Student: How does a binder grip a surface where aromatic and aliphatic side chains sit among charges and exposed backbone? My target is a polymerase nucleotidyl transferase domain-containing protein from Actinomycetota.

Target sequence: MSFDHIDHAKLREICLRYGVAGLAVFGSVARNEDTPSSDIDLIYELSPGVELGWEIEDLAHELAEFFGRPVDLVSKRALHPLLREDVLTESKPVYAA

Starting 92-residue minibinder: SPEEDARLRKEAKGYLDPAANAKVDIKHNEKKAKKTDSKEFKKDLKKLKKLYKKLKKALPKVLANGQAIEYIIEYISLMKQMLALVDILMAN

Modelled complex:
């Protein structure tokens, strides 16, 4: 999956509404091992003082519509310490505030 | 008591990010399960997946009924059990 032609202005608009300060892809899409049916694994970082509750499902839905594929969201700050290095090392940023 | 209710609601809020990560934690340990013959590891993973199914039912009730302390208590109990299992599985 290529990110060269995404609408960066639209992605920024979505991220700003939910208080997302950073968004990166990881997993099979980041490794170029995905199929058209693969979910997109996204790791998010929130702006200071922002919390998501039920809005996380709305965010995942809006991002799935934006990318045209289902999205699995993962919180950067809650990522298990034993997973953190591997996930962050392979991740590729798609948005930064 | 109102004070205990407020404390529990604050605690529940602190589990929202770990709850979001439950699926990636399970996916990681499913990959590990393919590389082991450990019956105990596979039993613990099955229990974690069962707790996750319960969490998916409990979380909408917490979000819709934030004043109902019984739903808050159930959600906290599920998250504590899930995170303890995640720690066990990650250590193996």
């Amino acid at each position: 999956m290529s990110f060269d032609h995404i609408d960066h202005a639209k992605l920024r608009e979505i991220c700003l509404r939910y208080g997302v300060a950073g968004l990166a892809v990881f997993g099979s899409v980041a490794r170029n091992e995905d199929t058209p049916s693969s979910d997109i694994d996204l790791i998010y970082e929130l702006s200071p003082g922002v919390e998501l509750g039920w809005e996380i499902e709305d965010l995942a839905h809006e991002l799935a519509e934006f990318f045209g594929r289902p999205v699995d969201l993962v919180s950067k700050r809650a990522l298990h310490p034993l997973l953190r290095e591997d996930v962050l090392t392979e991740s590729k940023p798609v948005y930064a505030a | 008591s109102p004070e205990e209710d407020a404390r529990l609601r604050k605690e529940a809020k602190g589990y929202l990010d770990p709850a979001a990560n439950a699926k990636v934690d399970i996916k990681h340990n499913e990959k590990k399960a393919k590389k082991t013959d450990s019956k105990e590891f596979k039993k613990d993973l099955k229990k974690l997946k069962k707790l996750y199914k319960k969490l998916k039912k409990a979380l909408p009730k917490v979000l819709a009924n934030g004043q109902a302390i019984e739903y808050i208590i159930e959600y906290i109990s599920l998250m504590k059990q899930m995170l303890a299992l995640v720690d066990i599985l990650m250590a193996n």

Tutor: We can compare variants with the baseline, the best design so far. All structures and binding effects here are computed, not measured.

Student: In binder helix 1, D17 touches target S75 and forms a salt bridge with R77. V86, in helix 3, grazes target H80. Is D17N+V86I predicted to bind less well than the baseline?

Tutor: No, about as well. N17 hydrogen-bonds to target Y44 and touches S75 and A78, perhaps offsetting the lost salt bridge. Binder D87 also loses its hydrogen bond to target H80. The baseline stays.

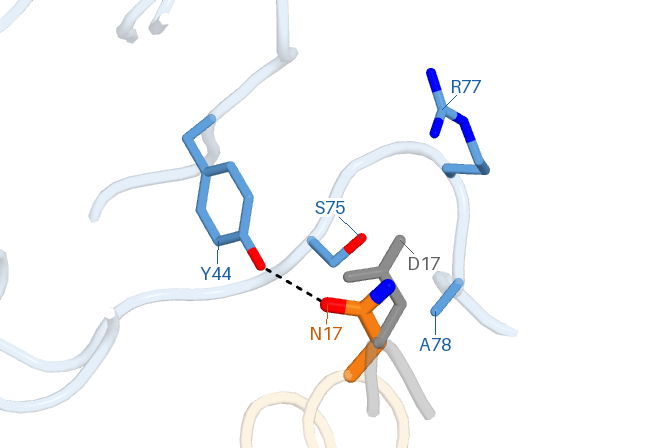
D17N near target Y44, S75, R77 and A78, with the old side chain gray, the new orange and target residues blue. These views use one predicted model apiece and draw its polar contacts as dashes; the text goes by what most predictions agree on, which may be fewer bonds.

Student: N21, in helix 1, touches target V74 and hydrogen-bonds to the backbone of S75 and A78. D87 bonds to target H80. Is N21I+D87Q harmful or helpful?

Tutor: Very harmful, the prediction suggests, and no reliable pose emerges. Isoleucine's side chain cannot make those backbone bonds, a plausible cause, though D87Q may contribute.

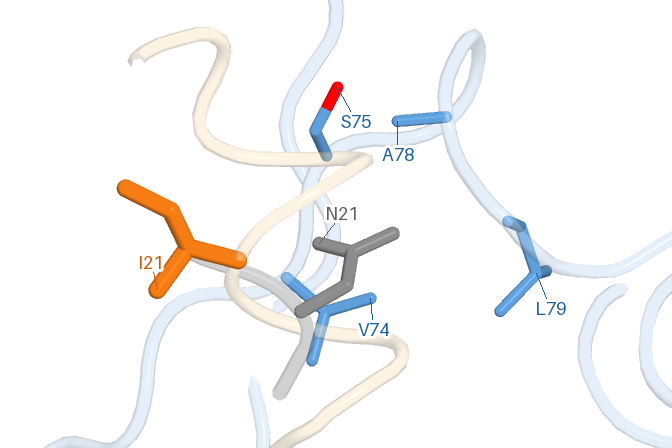
N21I laid onto the baseline pose, beside target V74, S75 and A78.

Student: In helix 1, L16 rests on target G53, and P18 on target A78. Choose one label for L16F+P18I: beneficial, detrimental or neutral.

Tutor: Neutral, by prediction. F16 adds target W54, while I18 only skims A78, so a small gain and loss may cancel.

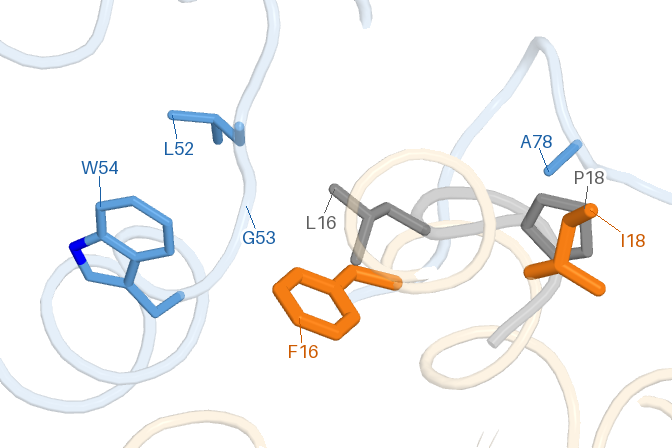
L16F+P18I near target G53, W54 and A78.

Student: D17W+D87L replaces the aspartates that pair with target R77 and H80. Would dropping it mean missing a better binder?

Tutor: No, drop it; predicted binding falls sharply, with no dependable pose. Two hydrophobic replacements may leave polar partners unsatisfied.

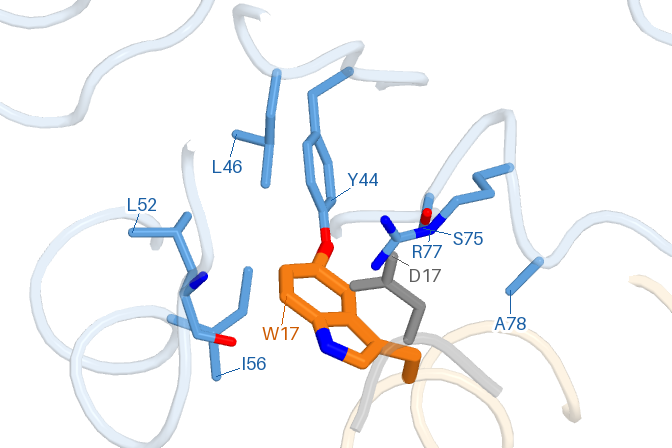
D17W near target Y44, S75 and R77.

Student: N21 bonds to the target backbone, and L63, in helix 2, lies against target W54. Is N21D+L63D likely to harm binding?

Tutor: Yes, severe harm is predicted, and the placement is uncertain. Aspartate lacks asparagine's hydrogen-bond donor and poorly replaces leucine against a ring, so either mutation could be responsible.

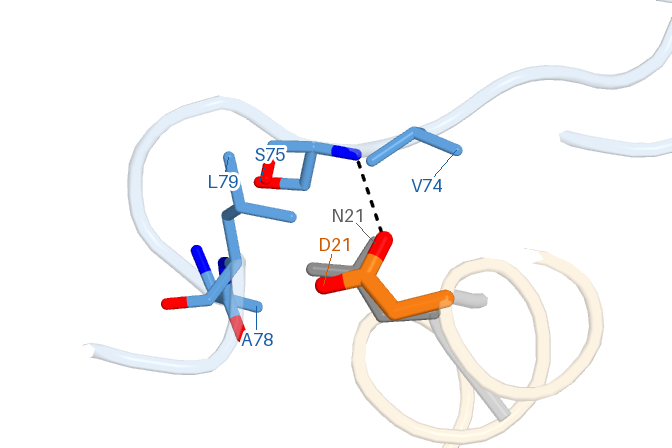
N21D beside target V74, S75 and A78.

Student: K23, in helix 1, forms a salt bridge with target D72, while V86 hardly reaches target H80. Does K23N+V86H bind less well in the model?

Tutor: Yes, far less well, without a convincing pose. Losing the charge pair may matter, but the histidine's effect cannot be separated.

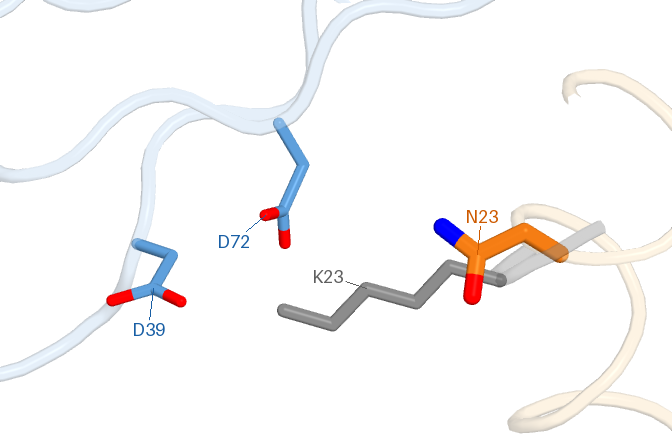
K23N laid onto the baseline pose, near target D39 and D72.

Student: Binder D17 and K23 pair with target R77 and D72, respectively. Is D17R+K23R harmful or helpful?

Tutor: Strongly harmful, apparently, with no settled pose predicted. K23R preserves its charge, so I suspect repulsion between binder R17 and target R77.

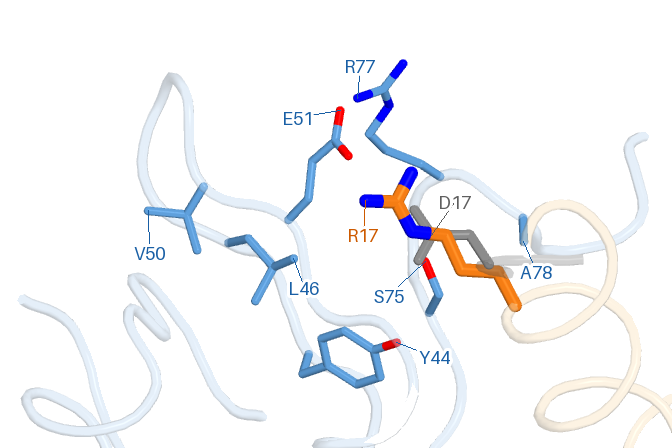
D17R near target Y44, E51 and R77.

Student: P18 touches target A78, and V24, also in helix 1, contacts target F26 and V74. Which label fits P18I+V24W?

Tutor: Neutral, as modelled. W24 additionally reaches target L83, but the pose shifts and binder N21 loses a backbone bond. The extra packing may merely compensate.

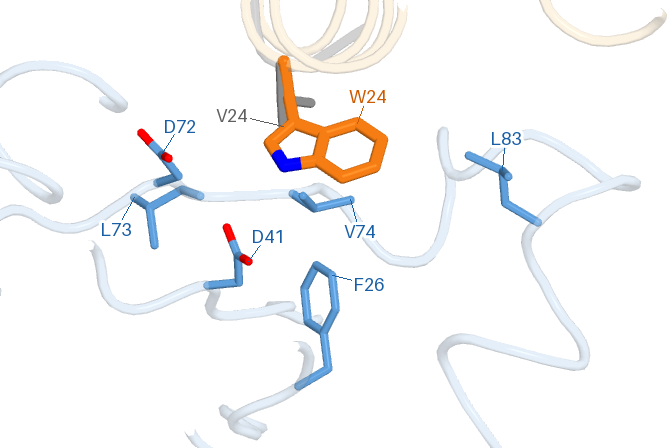
V24W near target F26, V74 and L83, with the old binder laid onto the new pose.

Student: D17E+V24L lengthens the side chains facing target S75 and R77, and F26 and V74. Would I miss a better binder by skipping it?

Tutor: Yes, keep it; predicted binding is far better, and it becomes the baseline. E17 retains the salt bridge and hydrogen-bonds to target Y44 and S75, while L24 adds target L83. Binder L59 and Q67 also engage target W54. Extra reach with unchanged chemistry probably helps, though neither mutation earns the credit alone.

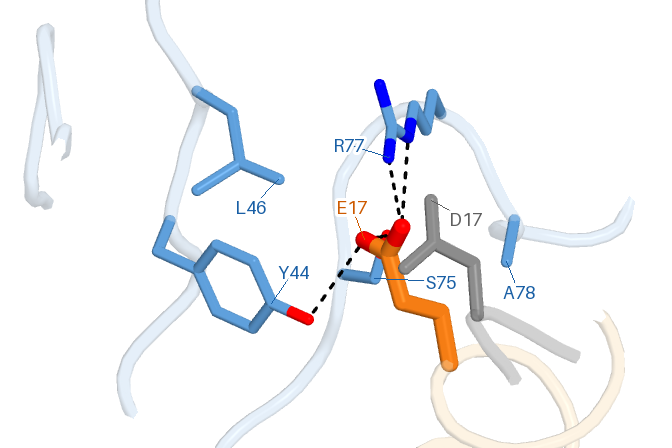
D17E beside target Y44, S75 and R77.

Student: A20, in helix 1, brushes target I56 and L73. M90, in helix 3, sits against target H80 and L83. Is A20V+M90L likely to be harmful?

Tutor: Yes, it is predicted to bind worse. V20 fits against target I56, L73 and V74, and L90 keeps methionine's partners, so the contacts don't explain the decline.

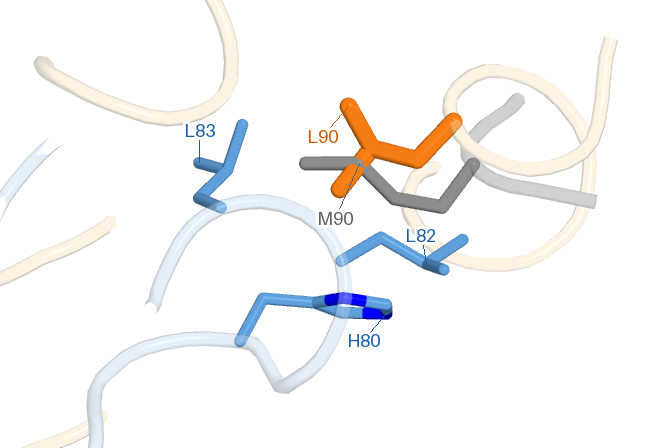
M90L near target H80, L82 and L83.

Student: A20V+Q67L changes that same lightly touching alanine, plus a loop glutamine that hydrogen-bonds to target W54. Is weaker binding expected?

Tutor: No, about the same. V20 packs as before, and L67 touches W54 without the bond. That points toward M90L in the previous trial, perhaps because branched leucine fits less well than flexible methionine.

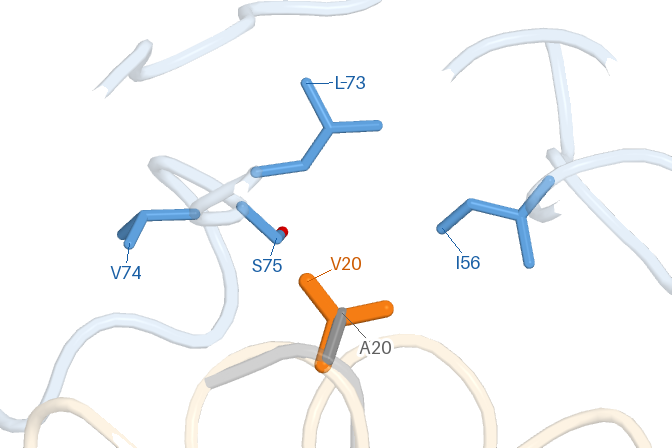
A20V beside target I56, L73 and V74.

Student: Binder Q67 and Y75, the latter in helix 3, both contact target W54. Is Q67G+Y75F harmful or helpful?

Tutor: Neither, the prediction suggests. Both positions lose steady contact with the target, so those interactions seem dispensable.

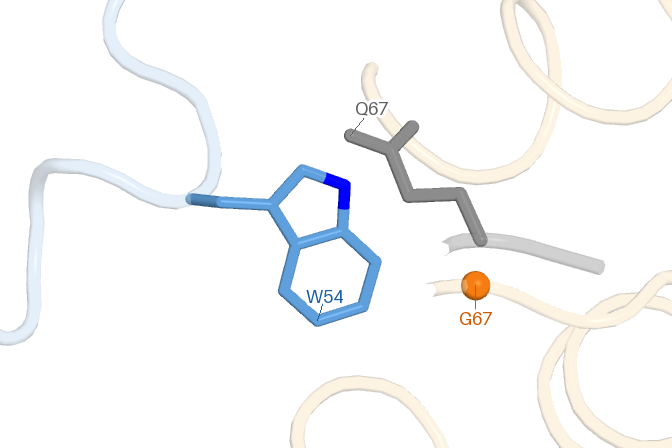
Q67G near target W54.

Student: In helix 1, K13 skims target G53 and W54, and H28 meets target L83. Is K13F+H28F beneficial, detrimental or neutral?

Tutor: Neutral in the model. F13 lies against target E51, G53 and W54, and F28 keeps L83. More contact here apparently adds little.

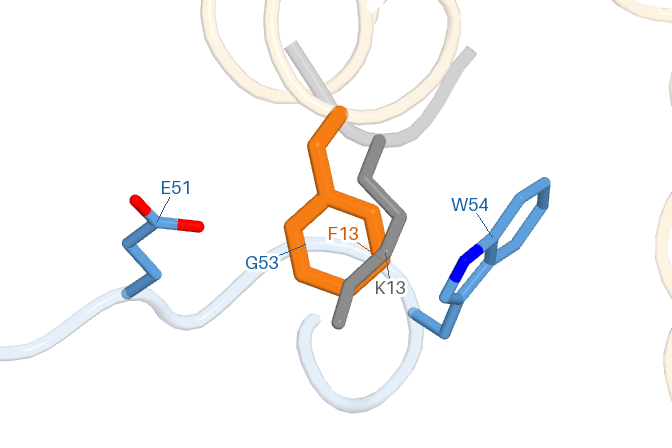
K13F beside target E51, G53 and W54.

Student: E17 bonds with target Y44, S75 and R77, while L24 covers target F26, V74 and L83. Would omitting E17Y+L24W cost me a better binder?

Tutor: No, computed binding declines steeply. Y17 finds hydrogen bonds to target E51 and the L52 backbone, and W24 to target D41, but glutamate's network disappears. Since W24 is tolerated in an earlier trial, I suspect E17Y more.

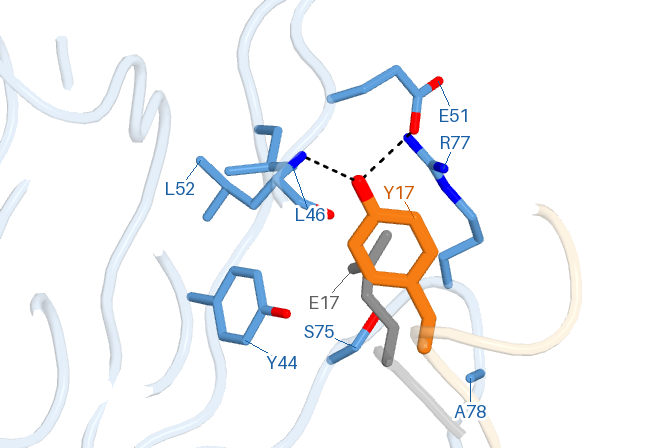
E17Y near target Y44, E51, L52 and R77.

Student: D25, in helix 1, grazes target H80 and L83, and L63 leans on target W54. Is D25R+L63F likely to hurt?

Tutor: Yes, a large loss is predicted. F63 still meets W54, R25 makes only glancing contacts, and binder E17 stops packing against target Y44. These small changes leave the cause unclear.

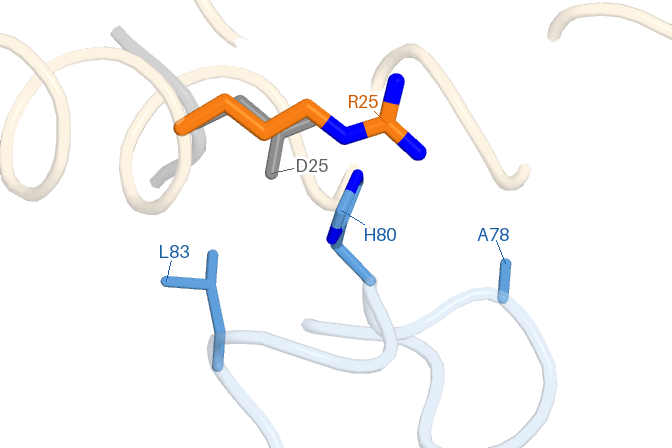
D25R near target A78, H80 and L83.

Student: In this baseline, L16 touches target G53 and W54, and L59, in helix 2, also touches W54. Is L16A+L59I expected to bind less well?

Tutor: No, it is predicted to bind better and becomes the baseline. A16 keeps only G53, while binder I59 and L63 add target E57. Trimming one side chain and reshaping another may let the helices settle around W54, though their effects aren't separated.

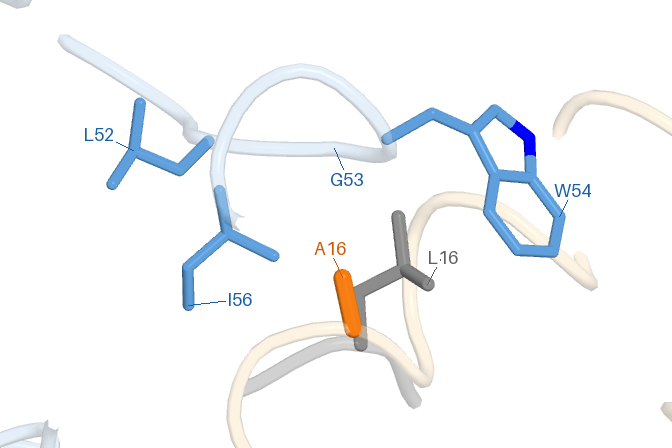
L16A beside target G53 and W54.

Student: E17 holds target Y44, S75 and R77, and M90 contacts target H80 and L83. Is E17W+M90L harmful or helpful?

Tutor: Very harmful, by prediction. W17 rests on target S75, R77 and A78 without glutamate's polar bonds, a likely cost. L90 keeps its partners but may contribute.

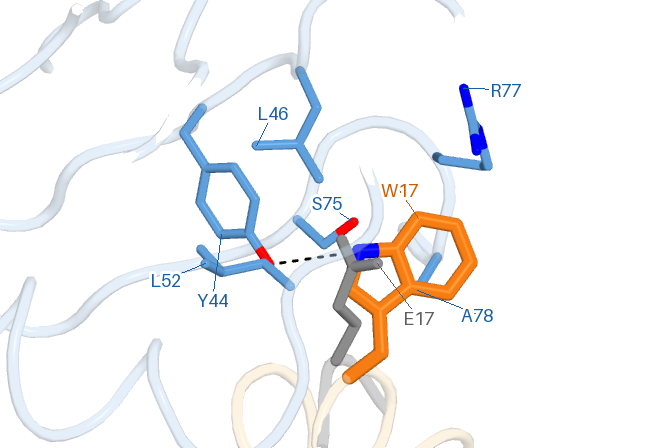
E17W near target Y44, S75, R77 and A78.

Student: E17H+N21W replaces that same glutamate and the asparagine bonded to the target's S75 and A78 backbone. Which label applies?

Tutor: Detrimental, with a large predicted loss. H17 only brushes target Y44 and I56, and W21 scarcely reaches target V74. Losing both sets of polar bonds probably explains it.

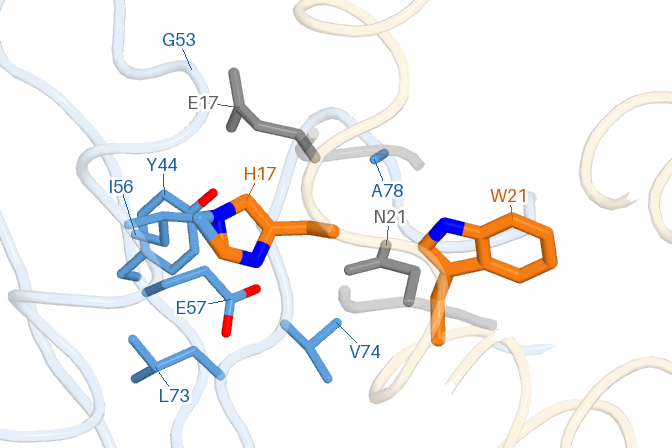
E17H+N21W near target Y44, I56, V74 and A78.

Student: Which design ranks highest overall?

Tutor: The one carrying L16A+D17E+V24L+L59I, predicted to bind far better than the start, with a confidently modelled interface.

Its sequence: SPEEDARLRKEAKGYAEPAANAKLDIKHNEKKAKKTDSKEFKKDLKKLKKLYKKLKKAIPKVLANGQAIEYIIEYISLMKQMLALVDILMAN

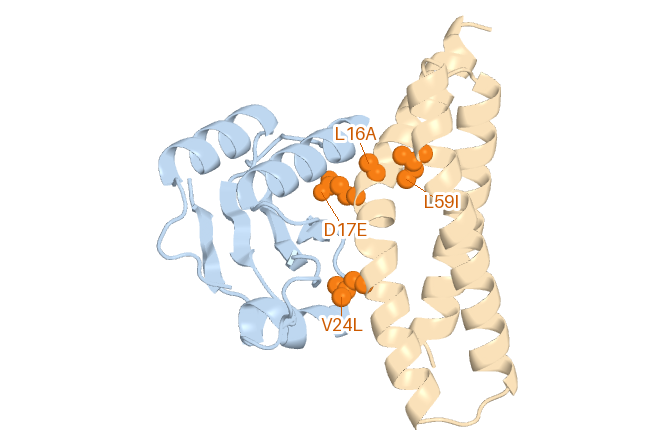
The final complex, with the target pale blue, the binder pale orange and side chains that differ from the start as orange spheres.

Student: So what does this target want from a binder?

Tutor: The predictions favor polar anchors beside moderately sized hydrophobic groups. On helix 1, that means glutamate at 17 for target Y44, S75 and R77, asparagine at 21 for the target backbone, and lysine at 23 for target D39 and D72. Leucine at 24 covers target F26, V74 and L83. Around target W54, they favor a small residue at 16 together with aliphatic I59 and L63, while methionine at 90 suits target H80 and L83.

Because mutations come in pairs, individual preferences remain inferences. Still, the predictions argue against aromatic or positive residues at 17 and against replacing binder N21, K23, L63 or M90. Extra aromatic bulk at 13, 16, 24 or 28 brings no evident gain.